Researcher: The target is the blue copper oxidase CueO from Lactobacillaceae, possibly just one domain of it.

Target sequence: MNLPDHLVDVPDPEITPNSTIHQVEMSGMDEEVAINDKKFDMQRIDDRQQVGNVEVWRITNTNDMEGGMLHPYHMHGTQFRIISRNGHAPYPNELGLKDTVSVNPGEEVKIKVWFNHTGVFMNHCHIIEHEDGGMMAQFEIFDPDNPKTYKLMDMDTLMNAFAKERGVSIDDLDIPGMDM

Starting minibinder: SMTLRDLALDFIETKKASPYKQALVLNWYVRKLEERGRSRQARREMREAERRAELGGMSVADFRAVARFLRRAAQ

Predicted structure:
């Protein structure tokens, strides 16, 4: 035990009044997966939250007729608190700060989310095959006083366009130094 | 004359890229290095991309997941 200070405080901020509830509906299995009926698109921001706000995200998993599967929901760039599962208090092992929560078929999990810095962040099912299949979405944490955003775009398209602005072709540019 | 790395850094400066965006641009550059057989340089630049991702609030694990997806989407 180091100092008389206790273990790290675990923040539990109050939900920002009148804030929006964000919807994340995970659906499908195998290669036919989606979030809010959409595949990941690098050029689309699927949701936005103001930096410093504490807002509720409603994470659901569609109960499909072919049988559903569990989707572990993962959020980049922060940790969240689980505030309910199916309208009830979270399980004891779900208390505290998390970056992932399992959502069974037909379930609803509400989490509260806050960020202390702006940016574009990902959320996705944490099953690798579903990530690769496009079960991912990006959202922006914005500052209303500085609303410029960066999207996760097709970097080849973006860099080719930038090279064109500079009057060069990427294929013609050398790489500096030797591969040592 | 301008190198491929110069182009990446010019983008970052001109667009005032956040650390997150800087990491994504550097990951693109890493892919270009790999395509041209520059494996040692690619590993060094990936570590730099990861450091910038962490400065932007994305864990190295999360950044690697994004980088993996972006590589597969490009193929």
């Amino acid at each position: 035990m180091n100092l008389p200070d206790h273990l790290v405080d675990v923040p539990d901020p109050e939900i920002t009044p009148n804030s929006t509830i964000h919807q994340v509906e995970m659906s499908g299995m195998d290669e036919e997966v989606a979030i809010n009926d959409k595949k990941f698109d690098m050029q689309r921001i699927d949701d936005r939250q103001q930096v410093g706000n504490v807002e509720v995200w409603r994470i659901t998993n569609t109960n499909d007729m072919e049988g559903g599967m569990l989707h572990p929901y993962h959020m980049h760039g922060t940790q969240f608190r689980i505030i309910s599962r199916n309208g009830h208090a979270p399980y004891p092992n779900e208390l505290g700060l998390k970056d992932t929560v399992s959502v069974n078929p037909g379930e609803e999990v509400k989490i509260k989310v806050w960020f202390n810095h702006t940016g574009v962040f990902m959320n996705h099912c944490h099953i690798i095959e579903h990530e690769d299949g496009g079960m991912m979405a990006q959202f922006e944490i914005f500052d209303p006083d500085n609303p410029k955003t960066y999207k996760l775009m097709d970097m080849d398209t973006l860099m080719n366009a930038f090279a064109k602005e500079r009057g060069v072709s990427i294929d013609d540019l050398d790489i500096p130094g030797m591969d040592m | 004359s301008m190198t491929l790395r110069d182009l990446a850094l010019d983008f970052i400066e001109t667009k005032k890229a956040s650390p997150y965006k800087q990491a994504l641009v550097l990951n693109w550059y890493v892919r270009k290095l790999e395509e041209r057989g520059r494996s040692r340089q690619a590993r060094r630049e990936m570590r730099e991309a990861e450091r910038r991702a962490e400065l932007g609030g994305m864990s190295v694990a999360d950044f690697r997941a994004v980088a993996r997806f972006l590589r597969r989407a490009a193929q």

Modeller: All structures here are predicted, and each effect comes from comparing computed interfaces rather than from measurement.

Researcher: What does R31F/R68Y do, in the binder's second and fourth helices?

Modeller: Computed binding stays about level. R31 gives up a salt bridge with the target's D156, and R68 one with the target's E131. F31 finds no steady partner, and Y68 only grazes the target's D132. These two bridges seem dispensable, and neither mutation is kept.

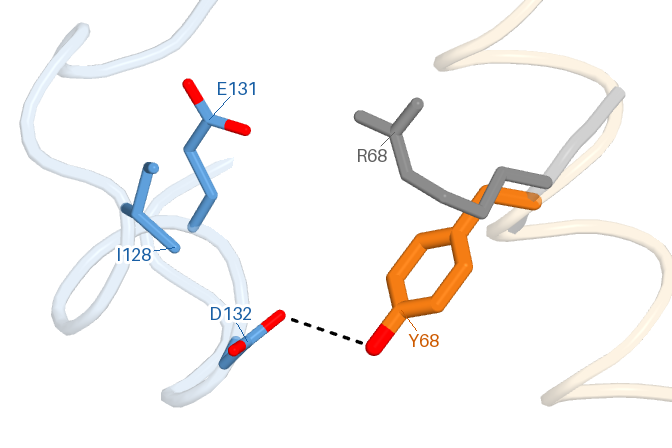
R68Y near the target's I128, E131 and D132, with the old side chain gray, the new one orange and target residues blue. These views use one predicted model apiece and draw its polar contacts as dashes; only those that persist from model to model count as bonds in the text.

Researcher: And R44L/F69W, in the third and fourth helices?

Modeller: That variant is a poorer predicted binder. F69 lies against the target's F40, D132, G134 and M136, whereas the bulkier W69 meets M42 and M153 instead. L44 loses the arginine's faint touch on the target's M180, and the binder's R38 loses contacts nearby. Either mutation could be responsible, and both are dropped.

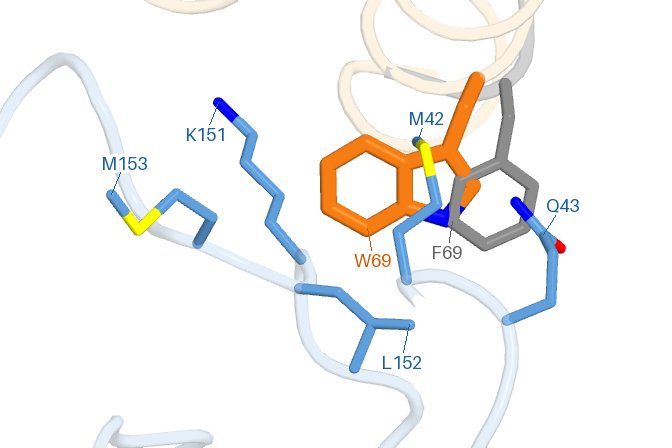
F69W, with the old binder laid onto the new pose, near the target's M42, Q43, K151, L152 and M153.

Researcher: How about Y20F, in the second helix, with F69E?

Modeller: The calculation sees little difference. F20 no longer rests on the target's F121, and E69 trades the phenyl ring's packing for a brush with the target's M42. The contacts don't explain why these losses cost so little. The starting design stays.

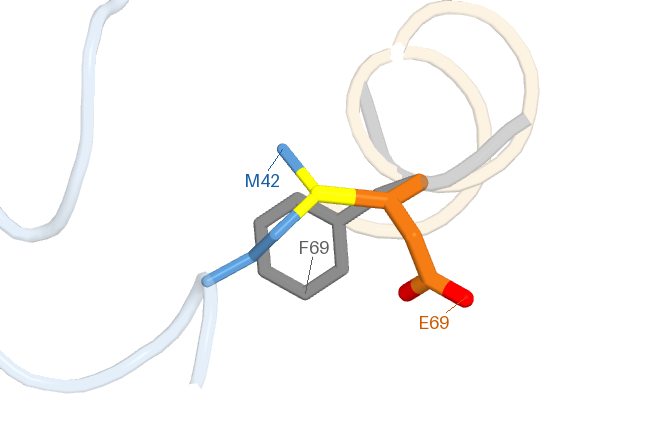
F69E beside the target's M42, with the old binder laid onto the new pose.

Researcher: What about A17L, in the loop between the first two helices?

Modeller: Predicted binding is essentially unchanged. Neither alanine nor leucine holds a steady target contact, so the extra hydrophobic surface apparently has nothing to cover. It is not kept.

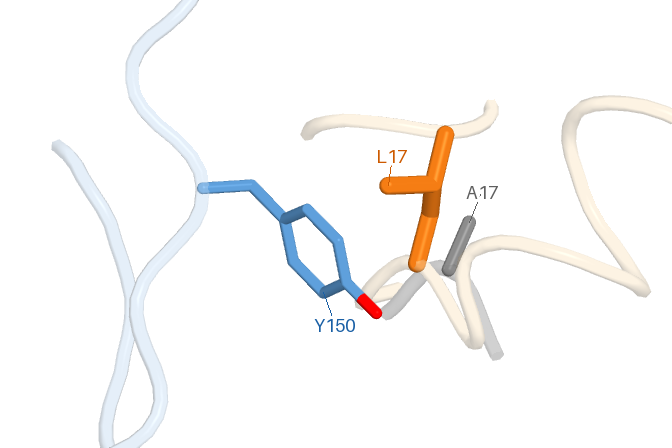
A17L near the target's Y150.

Researcher: What happens with K21E, early in the second helix?

Modeller: Computed binding goes up sharply. The binder's lysine only skims the target's Y150, while the glutamate hydrogen-bonds to it and forms a salt bridge with the target's K148. The likely reason is that a positive charge near a target lysine becomes a complementary negative one. The binder's K15 also gains packing on Y150. This becomes the best design so far.

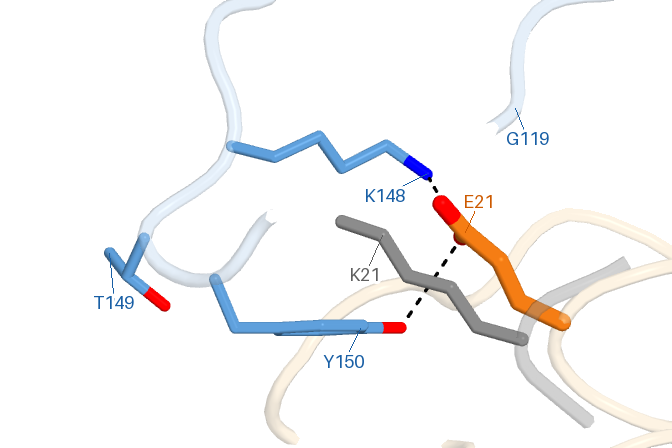
K21E with the target's G119, K148, T149 and Y150.

Researcher: On that background, what does L24Y/D62Q do, in the second and fourth helices?

Modeller: It is strongly disfavored by the calculation. Y24 lies on the target's L152 and M155, where the leucine touches M153. Q62 loses the aspartate's hydrogen bond to the target's H74, but bonds to the backbone of V120 and packs against H76, F121 and M122. Meanwhile the binder's K15 and M58 lose packing. The larger side chains may disturb the fit, though their effects can't be separated. Neither is kept.

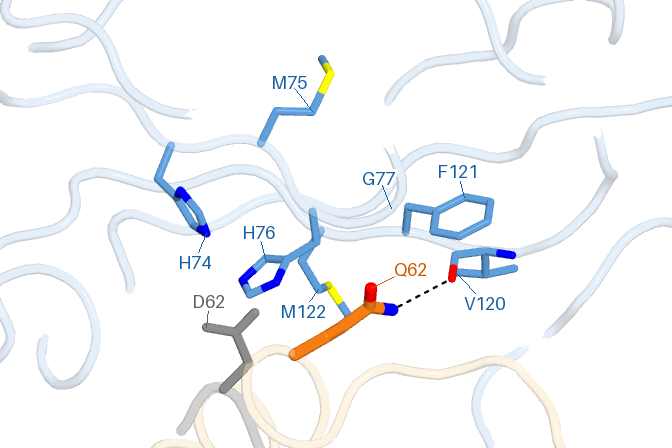
D62Q among the target's H74, H76, V120, F121 and M122.

Researcher: And S18L/R38Y, in the loops on either side of the second helix?

Modeller: The pair is expected to hurt a great deal. Position 18 is barely in contact before or after. R38, however, packs on the target's I175 and D179 and hydrogen-bonds to the backbone of G177, while Y38 retains only I175. The binder's S39 and R40 also lose their backbone bonds to D179. That suggests a loosened hold on the target's tail, though S18L may contribute. Both are discarded.

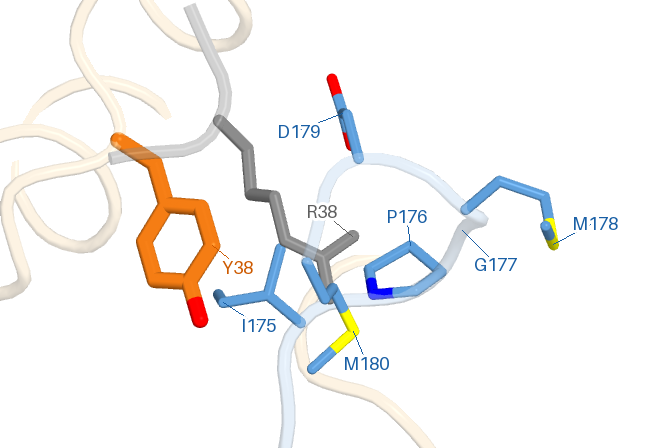
R38Y beside the target's tail, I175 to M180.

Researcher: What about E21F/R38I?

Modeller: Computed binding goes down steeply. F21 touches the target's M153 but cannot make the glutamate's bonds to K148 and Y150. I38 packs on the target's I175 and M178, yet the bond to G177 disappears, as do the neighboring backbone bonds to D179. Hydrophobic contact seems a poor substitute for these polar links, although the loss can't be assigned to one site. The K21E design stands.

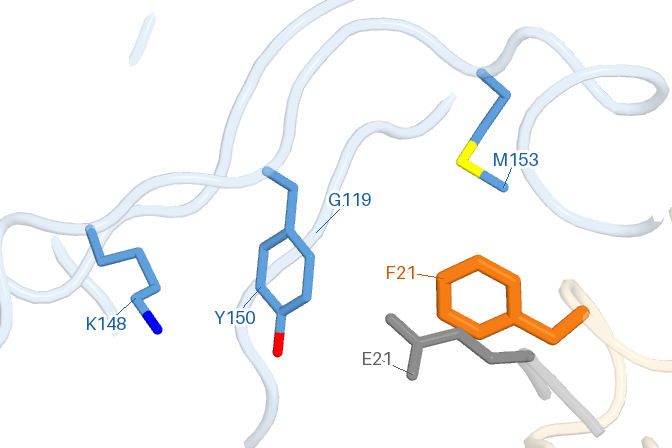
E21F with the target's G119, K148, Y150 and M153.

Researcher: How does F11A/L33W fare, in the first and second helices?

Modeller: It is predicted to destabilize the complex greatly. F11 covers M155, L158, M159 and F162 on a target helix, and alanine reaches only the last two. W33 keeps the leucine's contact with the target's I175 and adds P176. The binder also shifts its pose, perhaps from a cavity at one site, extra bulk at the other, or both. Neither mutation stays.

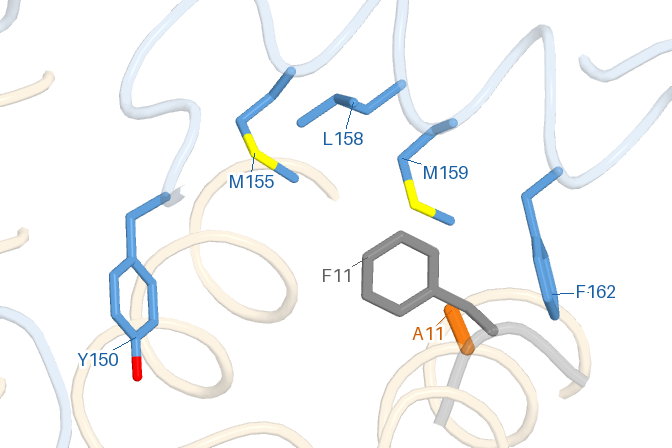
F11A facing the target's Y150, M155, L158, M159 and F162.

Researcher: And Y20E alone?

Modeller: The calculation disfavors it. The binder's tyrosine rests on the target's F121. Glutamate keeps that contact, adds packing on H76 and M153, and hydrogen-bonds to H76 and the backbone of M122. Burying a charge among largely nonpolar side chains may cost more than those bonds repay, and the binder's M2 and L4 lose packing too. Y20 remains.

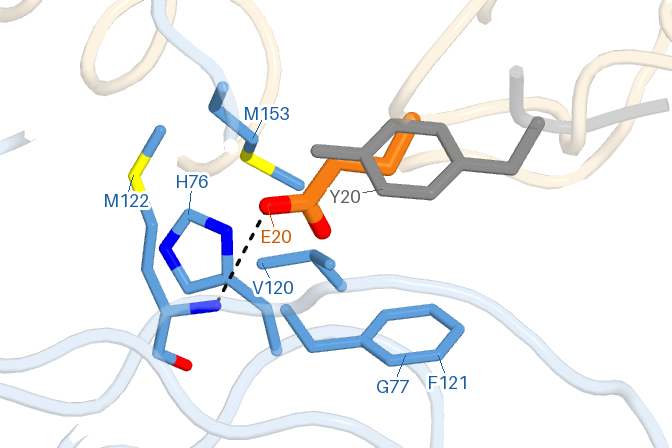
Y20E among the target's H76, V120, F121, M122 and M153.

Researcher: What does D10P/L55A do, in the first and third helices?

Modeller: The result is a much poorer predicted binder. P10 still touches the target's F162 but loses the aspartate's salt bridge with R166. Proline also lacks the backbone NH that a helix needs, which may explain why the pose shifts. A55 gives up only a light touch on the target's H117. D10P is the likelier cause, but it is not isolated, and both are dropped.

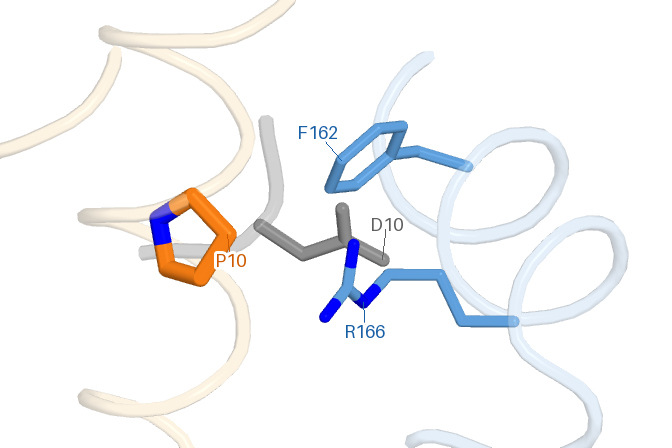
D10P beside the target's F162 and R166, with the old binder laid onto the new pose.

Researcher: How about S39A/R40K, at the start of the third helix?

Modeller: Computed binding goes down. K40 preserves the arginine's backbone bond to the target's D179 and its packing on D179 and M180, but A39 loses the backbone bond that S39 makes to D179. Serine often caps a helix, so it may help position this backbone, though the lysine could also matter. The pair is not kept.

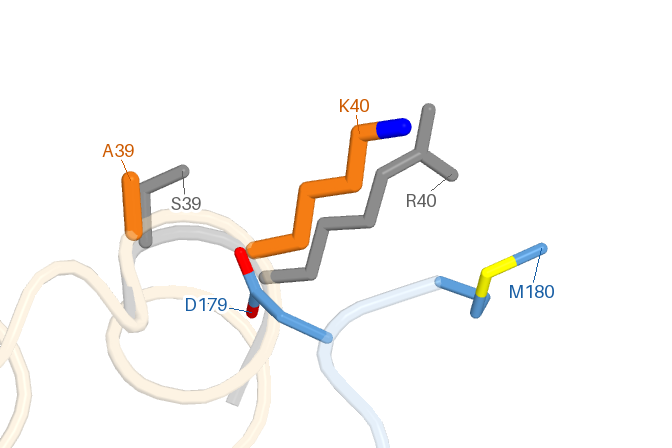
S39A/R40K by the target's D179 and M180, with the old binder laid onto the new pose.

Researcher: And E21Q?

Modeller: That is expected to hurt substantially. Glutamine packs on the target's Y150 and L152 but makes neither the salt bridge with K148 nor the hydrogen bond to Y150. Since it is nearly the size of glutamate, this single mutation points to the negative charge as what matters. E21 stays.

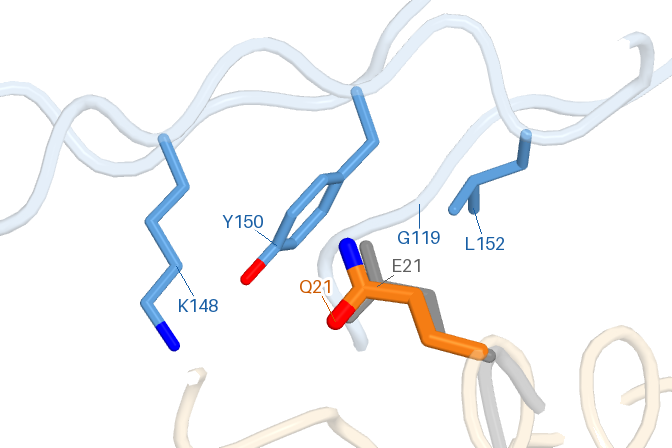
E21Q with the target's G119, K148, Y150 and L152.

Researcher: What about A17L together with E45I, in the third helix?

Modeller: This variant is a better predicted binder. L17 packs on the target's K148, which the alanine barely reaches. Nearby, the binder's P19 meets the target's H117, and E21 gains a hydrogen bond to T118 and contact with G119. Position 45 has no steady target contact before or after. A17L made no difference alongside K21, so it may depend on E21, or E45I may act indirectly. Both are carried forward into the best design so far.

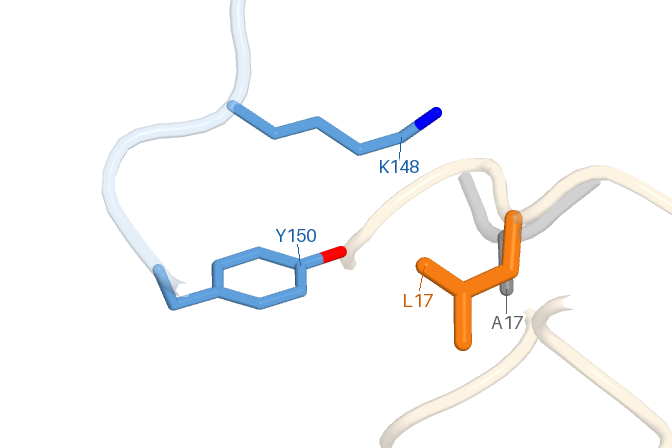
A17L beside the target's K148 and Y150.

Researcher: What does F69I do?

Modeller: Computed binding hardly moves. In this design F69 packs on the target's F40 and M122, while isoleucine keeps M122 and exchanges F40 for M136. With F69E also tolerated in its pair, the ring appears inessential. The mutation is not kept.

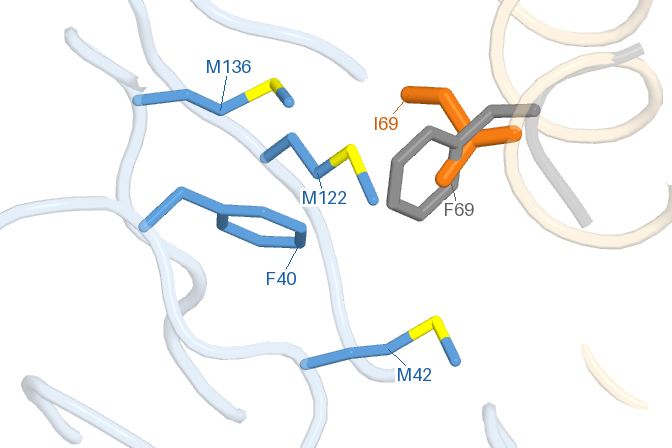
F69I among the target's F40, M42, M122 and M136.

Researcher: Which design comes out best overall?

Modeller: The one carrying A17L/K21E/E45I. It is a far better predicted binder than the start, and its interface is modelled with confidence.

Final sequence: SMTLRDLALDFIETKKLSPYEQALVLNWYVRKLEERGRSRQARRIMREAERRAELGGMSVADFRAVARFLRRAAQ

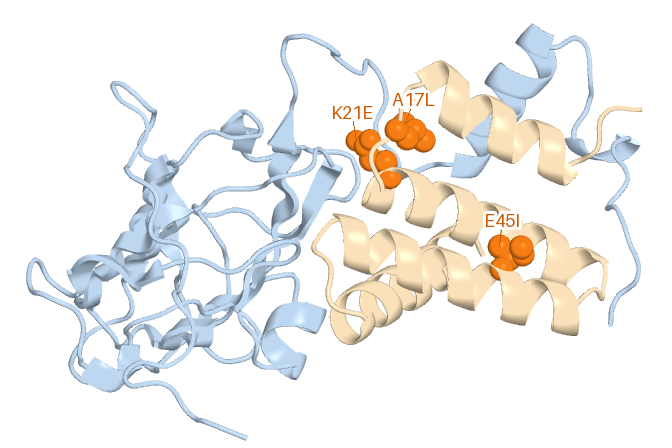
The whole final complex, with the target pale blue, the binder pale orange and side chains that differ from the start as orange spheres.

Researcher: So what does this target want from a binder?

Modeller: Most clearly, the predictions favor glutamate at binder position 21, facing the target's K148. Lysine and glutamine both do much worse there. Leucine at 17 is favored in the company of E21 and I45.

In the modelled complex, the binder's hydrophobic L4, L7, F11 and W28 cover the target's M155, M159, F162 and I170. At the edges of that patch, the binder's D10 pairs with the target's R166, and K32 with D156. The binder's R36, R38, S39, R40 and Q41 hold the target's tail, largely through hydrogen bonds involving backbone atoms. The calculation also prefers tyrosine to glutamate at binder position 20, against the target's F121.

On weaker evidence from paired mutations, the predictions argue against proline in the first helix, shrinking F11, replacing R38 or S39, and enlarging positions 24, 33, 62 or 69. Binder positions 31 and 68 look tolerant, as does 69 for smaller side chains. Added contacts alone are a poor guide, since several variants gain them while computed binding falls.